Engineer: The target is a cupin domain-containing protein from Mycobacteriaceae.

Target sequence: MLLAGPASATPGTGVQVETLSKNTVNGVDYIVTQITVAPGGGTGWHYHPGEVFGFIKEGTMTHYGPNCLVDDVFATGVPVKEGVGPGFVHNGRNEGSTPLVMEVVYINPVGTPLSVEVPEPENCTIP

Starting antibody Fv, numbered sequentially along each chain: VH: EVQLVESGGGLIQPGGSLRLSCAASGLDIDDYRMHWVRQAPGKGLEWVSVLFFFDAPIYADSVKGRFTISRNNSKNTLYLQMNSLRAEDTAIYYCARQVRLPLDSWGQGTLVTVSS VL: DIQMTQSPSSVSASVGDRVTITCRASQGNRYLLAWYQQKPGKAPQLLIYAGNRLHSGVPPRFSGSGSGTDFTLTITSLQPEDFASYYCQQRDLSGRITFGGGTKVEIK

Modelled complex:
């Protein structure tokens, strides 16, 4: 199951997304999701046009930055904040043996996708 | 240019209270995990606390229950409220910014001396 | 919590020497390991993060290596500005930080 986006260049693998709530206030969408990533899976390469906040409910996320290197690691109970815009391409992967479960809040202008899928960075060695 | 400037250190008696400040410029502190790290005279570095996004704090066991980390985003300032101070809390206190994995920026420190 | 054993506690060396400093962590995660340099009277400065990645502006004579629970900082061809204290640091998965005990590199 893949996150919705305008381009399908490196879609997620082993990902399930459940929308928990969605509210629109003054032209801004406030969307809460639960994202579950199976062991060995990942969100795929993408960026967010809007603000994204969340926390790890279960498991550990290995966070890869645009240079194809791990640039952070987030475990159960740890909050997450993503950068905004195409300069903050990332891939969140489950390199553990149990499910990764994340609770994620999007604060997005109406009509803007929650994420934009992009191609794998050059010289990237991640599966 | 990123700058972190600590203040509020000084001499205090055991059992007293003190609030440290870390004024930031060249960065917005609500975009980063912010840390306090201390160093007793002649000793090594000891981590004290981190303030995560949404003001979620974590503390070293040695200070939990006595110290409170916080920030004021409109003043771009990190704080450490230190209560029930003990002689072993004597140290230079640094604030530091975490950018993803490492602590990439450090202040110059402020000295706290806890002595009768 | 992570426990860090750093050795040696001090080393006497001459300019041009190779210096090796080791850290053993009770929980190994290379991505969460960093090395810092601290000159007398100054704040620490980042040298290496994610076990082996040089921070911007750090000379290539510094390198980090290691796997599992054993990590090494190497200084090849020691320079006068490298006489300082060095600390390894590991972050656990909750976000807590533990520093090694430090290594003072002194002129012989």
């Amino acid at each position: 199951m893949l996150l919705a986006g305008p381009a399908s260049a490196t879609p997620g693998t082993g990902v399930q997304v459940e929308t928990l709530s969605k509210n629109t206030v003054n032209g801004v969408d406030y969307i809460v999701t639960q994202i579950t990533v199976a062991p060995g899976g990942g969100t795929g390469w993408h960026y967010h046009p809007g603000e994204v906040f969340g926390f790890i409910k279960e498991g550990t996320m290995t966070h890869y930055g645009p240079n194809c290197l791990v640039d952070d690691v987030f475990a159960t109970g740890v909050p997450v904040k993503e950068g905004v815009g195409p300069g903050f391409v990332h891939n969140g992967r489950n390199e553990g043996s149990t499910p990764l479960v994340m609770e994620v809040v999007y604060i997005n202008p109406v009509g803007t996708p929650l994420s934009v899928e992009v191609p794998e960075p050059e010289n990237c060695t991640i599966p | 240019e990123v700058q972190l400037v600590e203040s509020g250190g000084g001499l205090i008696q055991p059992g007293g209270s003190l609030r440290l400040s870390c004024a930031a410029s060249g960065l917005d502190i609500d975009d980063y995990r912010m840390h306090w790290v201390r160093q007793a005279p002649g000793k090594g570095l000891e981590w004290v606390s981190v303030l995560f996004f949404f003001d979620a704090p974590i503390y070293a066991d040695s200070v939990k229950g006595r110290f409170t980390i916080s920030r004021n985003n409109s003043k771009n300032t990190l704080y450490l409220q230190m209560n029930s101070l003990r002689a072993e809390d004597t140290a230079i206190y640094y604030c530091a910014r975490q950018v993803r994995l490492p602590l990439d920026s450090w202040g110059q420190g402020t000295l706290v001396t806890v002595s009768s | 919590d992570i426990q860090m054993t750093q050795s040696p506690s001090s080393v006497s060396a001459s300019v041009g020497d190779r210096v090796t400093i080791t850290c053993r962590a009770s929980q190994g995660n290379r991505y969460l390991l960093a090395w810092y340099q601290q000159k007398p009277g100054k704040a620490p400065q980042l040298l290496i993060y994610a076990g082996n990645r040089l921070h911007s502006g750090v000379p290539p004579r510094f390198s980090g290596s290691g796997s599992g629970t054993d990590f090494t900082l190497t200084i090849t061809s020691l320079q006068p500005e490298d006489f300082a204290s060095y600390y390894c640091q590991q972050r656990d998965l909750s976000g807590r930080i533990t520093f090694g005990g430090g290594t003072k590199v002194e002129i012989k």

Analyst: Every structure and outcome here is a prediction, with no binding measurements behind it.

Engineer: What happens with heavy-chain L101->N + light-chain R91->F?

Analyst: The pair is predicted to be very damaging. Heavy-chain L101, in CDR-H3, lies against target D71 and D72, with a backbone hydrogen bond to D71. Light-chain R91, in CDR-L3, forms a salt bridge with target D72 and hydrogen bonds to the V73 backbone. Phenylalanine can make neither interaction, and asparagine offers less nonpolar surface than leucine. The new design cannot be placed reliably, and either substitution could be responsible.

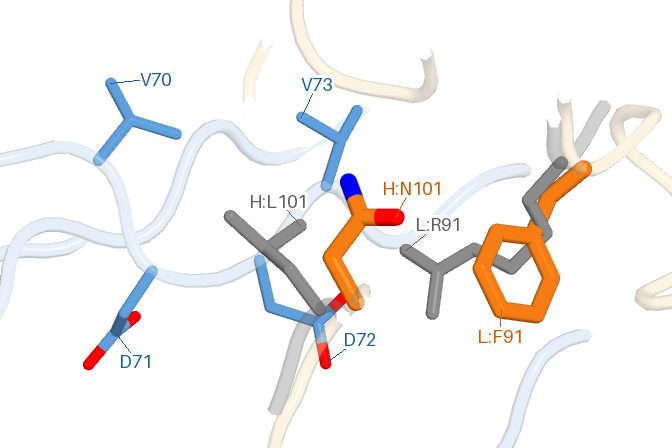
Heavy-chain L101->N + light-chain R91->F near target V70 to V73, with old side chains gray, new ones orange and target residues blue. Throughout, dashed lines are the polar contacts of just the one model drawn; the text counts only contacts that most of the models share.

Engineer: And heavy-chain R100->I alone?

Analyst: This design is a far poorer predicted binder than the start. The CDR-H3 arginine rests against target D71 and D72 and forms salt bridges with D71 and E82. With isoleucine, the binding position becomes uncertain. A short, branched hydrocarbon probably suits this acidic patch badly.

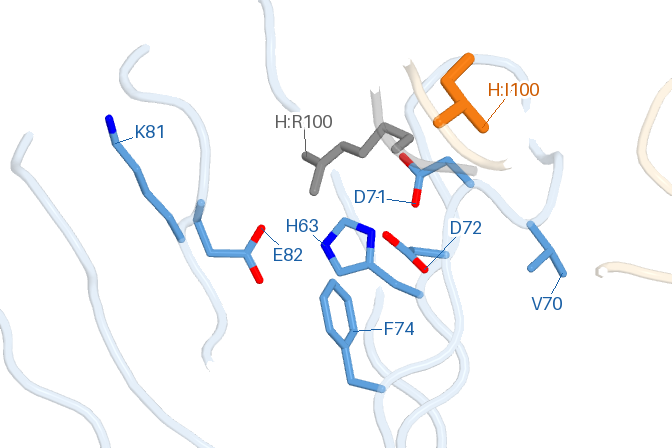
Heavy-chain R100->I with target D71, D72, E82 and their neighbors.

Engineer: How about heavy-chain L101->K + light-chain R53->V?

Analyst: It is predicted to bind much more weakly, so the start remains the running best. Light-chain R53, in CDR-L2, touches L69 in a target loop and hydrogen bonds to the V70 backbone, which a valine side chain cannot do. Lysine might seem suited to the target aspartates beside heavy-chain 101, but no dependable complex emerges to show what it does.

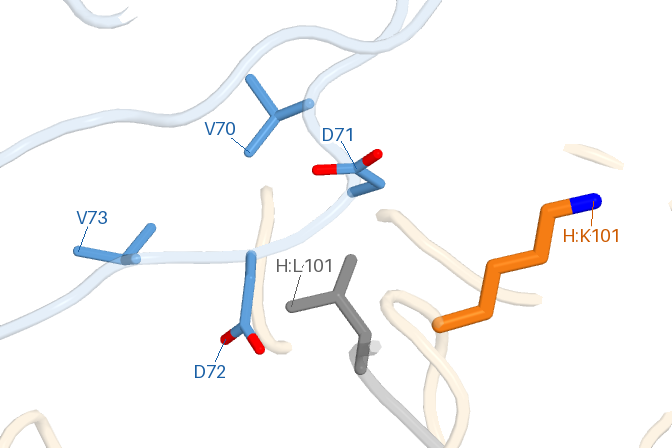
Heavy-chain L101->K beside target V70 to V73.

Engineer: What about heavy-chain R100->K + light-chain L93->A?

Analyst: Together they are predicted to be beneficial, and this becomes the running best. Heavy-chain K100 keeps the positive charge and touches target D71, though arginine's salt bridges are gone. In CDR-L3, light-chain A93 still meets target A75 and adds a backbone-to-backbone hydrogen bond with it, perhaps because a smaller side chain lets the chains approach. That apparently outweighs losing heavy-chain D30's hydrogen bond to target K81 and heavy-chain F53's contact with target V80. Neither substitution can take the credit alone.

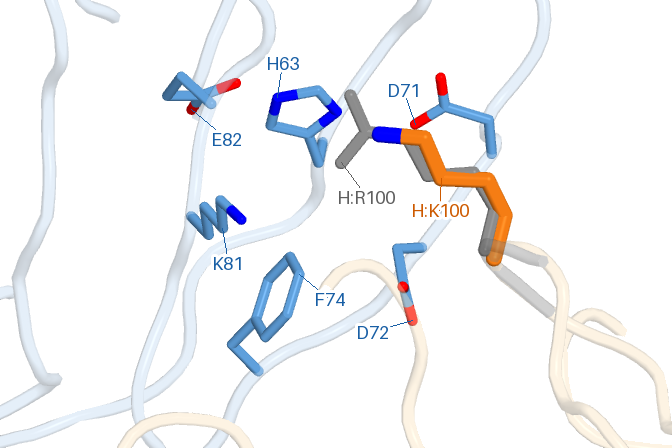
Heavy-chain R100->K with target D71, D72, E82 and nearby residues.

Engineer: On that background, what does heavy-chain F54->M do?

Analyst: It is predicted to be very harmful. The CDR-H2 phenylalanine sits against target F53 and P79, whereas methionine finds no lasting contact. The binder shifts, and light-chain A93 loses its hydrogen bond to target A75. In this setting, the rigid ring seems to help hold the antibody in position.

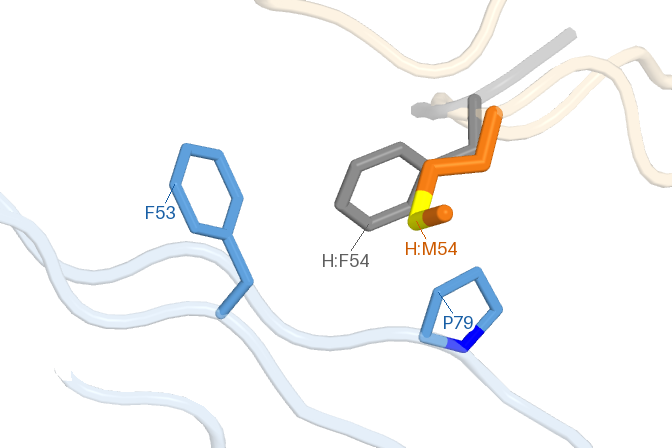
Heavy-chain F54->M near target F53 and P79.

Engineer: Suppose we take heavy-chain F53->Y + K100->D + L101->Q + light-chain R53->W?

Analyst: That is predicted to be strongly deleterious, and the complex is too uncertain to read new contacts from. The replaced residues touch target K81, D71, D72, L69 and V70. Aspartate at heavy-chain 100 is a plausible culprit, since it puts negative charge beside target D71, but the other substitutions may contribute.

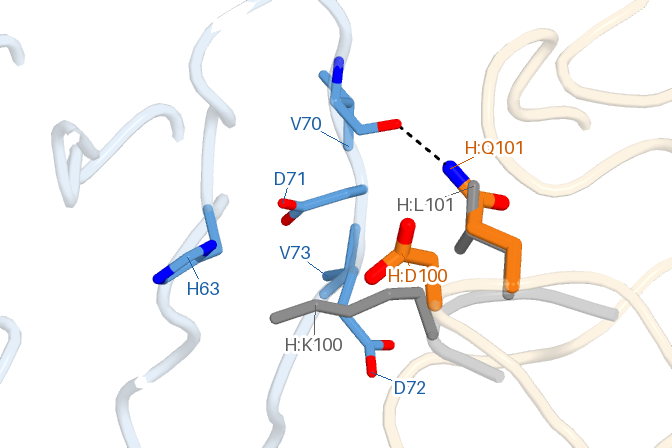
Heavy-chain L101->Q + K100->D with target H63 and V70 to V73.

Engineer: And heavy-chain R33->I + L101->Y?

Analyst: The result is a much poorer predicted binder, with no trustworthy placement. Heavy-chain R33, in CDR-H1, forms a salt bridge with target D72 that isoleucine cannot replace. Tyrosine may also be too bulky where leucine fits against target D71 and D72.

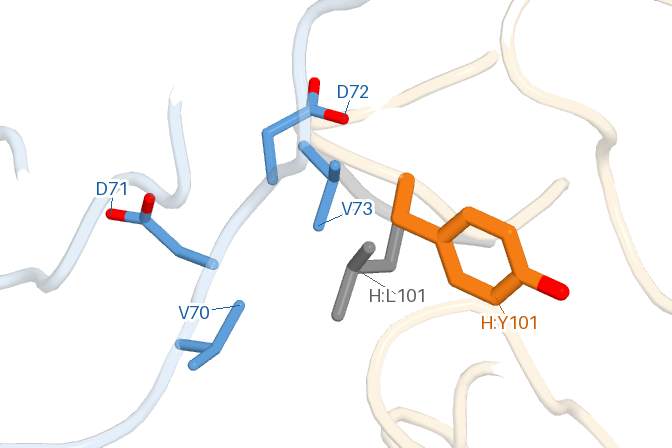
Heavy-chain L101->Y beside target V70 to V73.

Engineer: How does heavy-chain F52->M fare?

Analyst: It is predicted to be advantageous and carries forward into the running best. Phenylalanine at this CDR-H2 position touches target V78 and P79, while methionine keeps only P79. A flexible nonpolar chain may fit the proline more comfortably, but the contacts alone do not explain the gain.

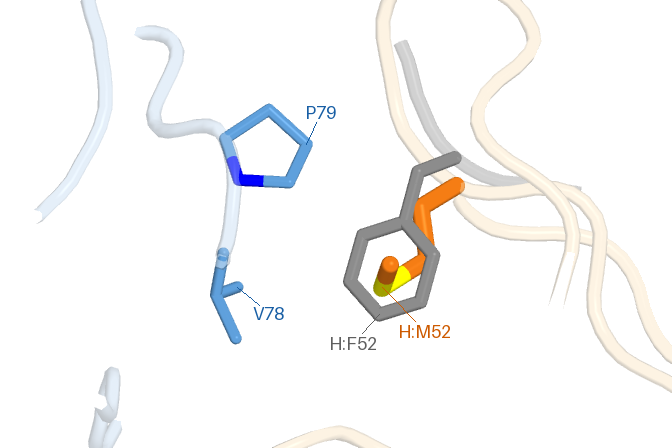
Heavy-chain F52->M near target V78 and P79.

Engineer: What of heavy-chain F54->L + L101->V + light-chain L32->R + R53->S?

Analyst: Binding is predicted to be far weaker, and the antibody's position is unresolved. Both heavy-chain side chains shrink, one facing target F53 and P79, the other D71 and D72. Light-chain L32, in CDR-L1, gives way to a charge beside nonpolar target V73, and serine probably cannot reach target L69 and V70 as arginine does. Any of these could matter.

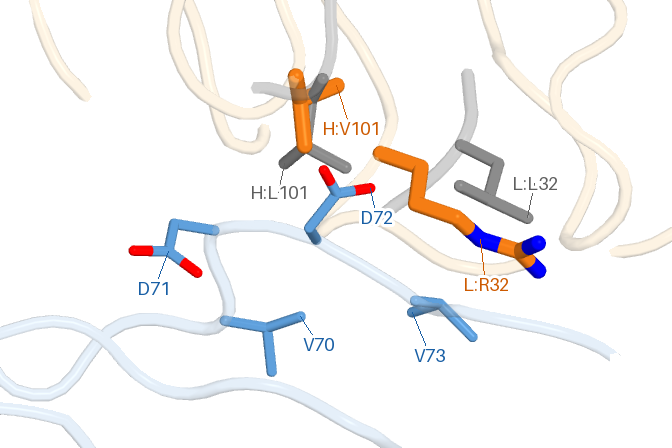
Heavy-chain L101->V + light-chain L32->R around target V70 to V73.

Engineer: And light-chain R91->Q by itself?

Analyst: This substitution is predicted to be severely damaging. Arginine pairs with target D72, while the shorter, neutral glutamine keeps no consistent contact. Polarity alone seems insufficient, and the earlier phenylalanine design also fits a need for positive charge here.

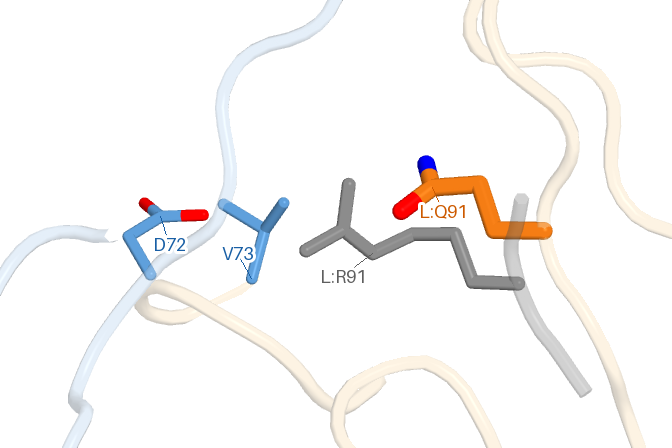
Light-chain R91->Q near target D72 and V73.

Engineer: What about its neighbor, light-chain D92->T?

Analyst: It gives a better predicted binder and joins the running best. Neither residue touches the target consistently, so contacts offer no explanation. Removing a negative charge might help the approach to an acidic surface, or threonine might steady CDR-L3, but both ideas are speculative.

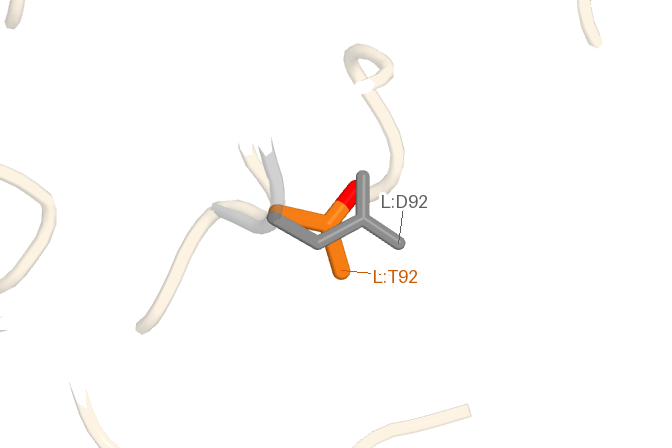
Light-chain D92->T, with no target residue close enough to be drawn.

Engineer: Does light-chain L32->I make a difference?

Analyst: It is predicted to be harmful. Leucine sits against target V73, which isoleucine only grazes. The two are the same size, but isoleucine branches nearer the backbone, so shape probably matters as well as hydrophobicity.

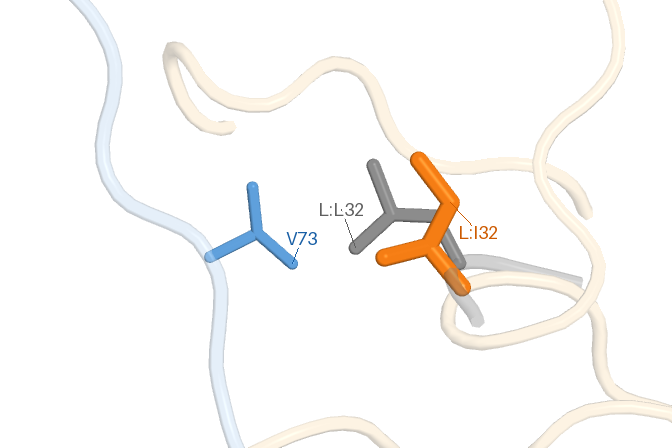
Light-chain L32->I beside target V73.

Engineer: And light-chain L32->W?

Analyst: That design is also predicted to bind more weakly than the running best, so leucine stays. Tryptophan does reach target V73, but light-chain A93 loses its own contact with that valine. The large ring may crowd a site the two light-chain loops share.

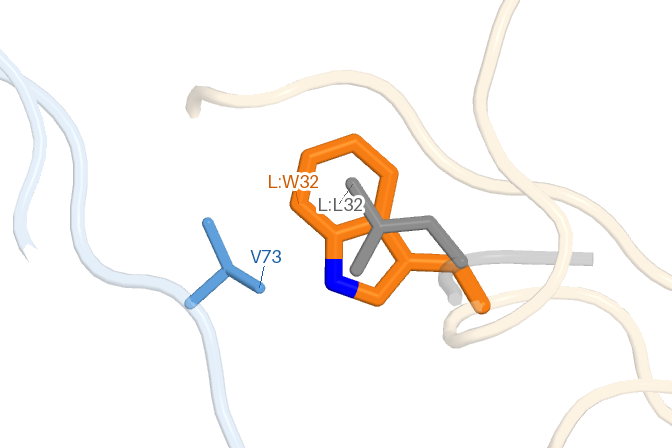
Light-chain L32->W beside target V73.

Engineer: What happens with heavy-chain F53->W + F54->M + V99->H + P102->A?

Analyst: The combination is predicted to be helpful and becomes the running best. Heavy-chain W53 keeps phenylalanine's contacts with target P79, V80 and K81 and extends to F74. Heavy-chain M54 retains target F53 but gives up P79 and K81, while heavy-chain A56 now meets P79. The CDR-H3 positions 99 and 102 have no persistent target contact before or after.

Methionine at heavy-chain 54 was predicted to be very harmful earlier, so its effect appears to depend on its surroundings. The broader tryptophan next door might supply the anchoring, though no design isolates it.

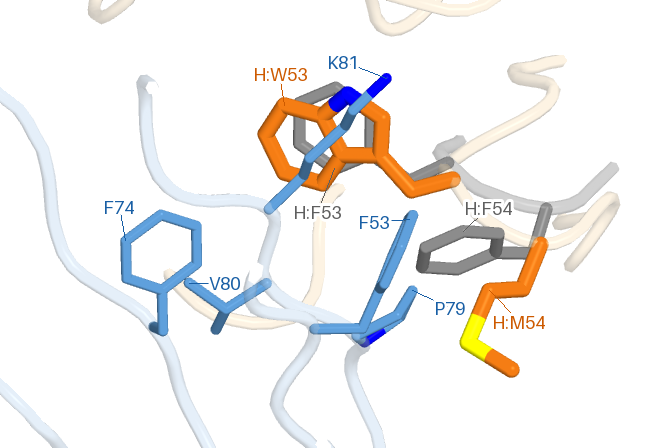
Heavy-chain F53->W + F54->M with target F53, F74, P79, V80 and K81.

Engineer: Which design is best overall?

Analyst: That last one, a far better predicted binder than the start, with a confidently modelled interface. It carries heavy-chain F52->M + F53->W + F54->M + V99->H + R100->K + P102->A and light-chain D92->T + L93->A.

Final sequence: VH: EVQLVESGGGLIQPGGSLRLSCAASGLDIDDYRMHWVRQAPGKGLEWVSVLMWMDAPIYADSVKGRFTISRNNSKNTLYLQMNSLRAEDTAIYYCARQHKLALDSWGQGTLVTVSS VL: DIQMTQSPSSVSASVGDRVTITCRASQGNRYLLAWYQQKPGKAPQLLIYAGNRLHSGVPPRFSGSGSGTDFTLTITSLQPEDFASYYCQQRTASGRITFGGGTKVEIK

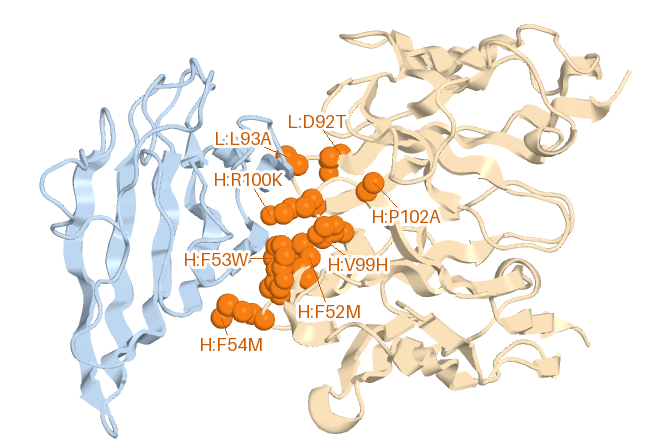
The whole final complex, with the target pale blue, the binder pale orange and side chains that differ from the start as orange spheres.

Engineer: So what does this target want from a binder?

Analyst: The predictions favor positive charge facing its strand residues D71 and D72. In the final design, heavy-chain K100 forms a salt bridge with D71, while heavy-chain R33 and light-chain R91 pair with D72. Heavy-chain D31 supplies the opposite charge for target K81.

Around those charges, they favor well-fitted nonpolar side chains: heavy-chain M52, W53 and M54 across target F53, F74, P79 and V80, and leucine at light-chain 32 against target V73. Alanine at light-chain 93 goes with a backbone hydrogen bond to target A75. Heavy-chain L101 and light-chain R53 look worth keeping, since every design replacing them is a much poorer predicted binder, although neither is ever changed alone.

The predictions argue against losing the charge at heavy-chain 100 or light-chain 91, putting isoleucine or tryptophan at light-chain 32, or replacing the ring at heavy-chain 54 with methionine while its neighbors stay unchanged.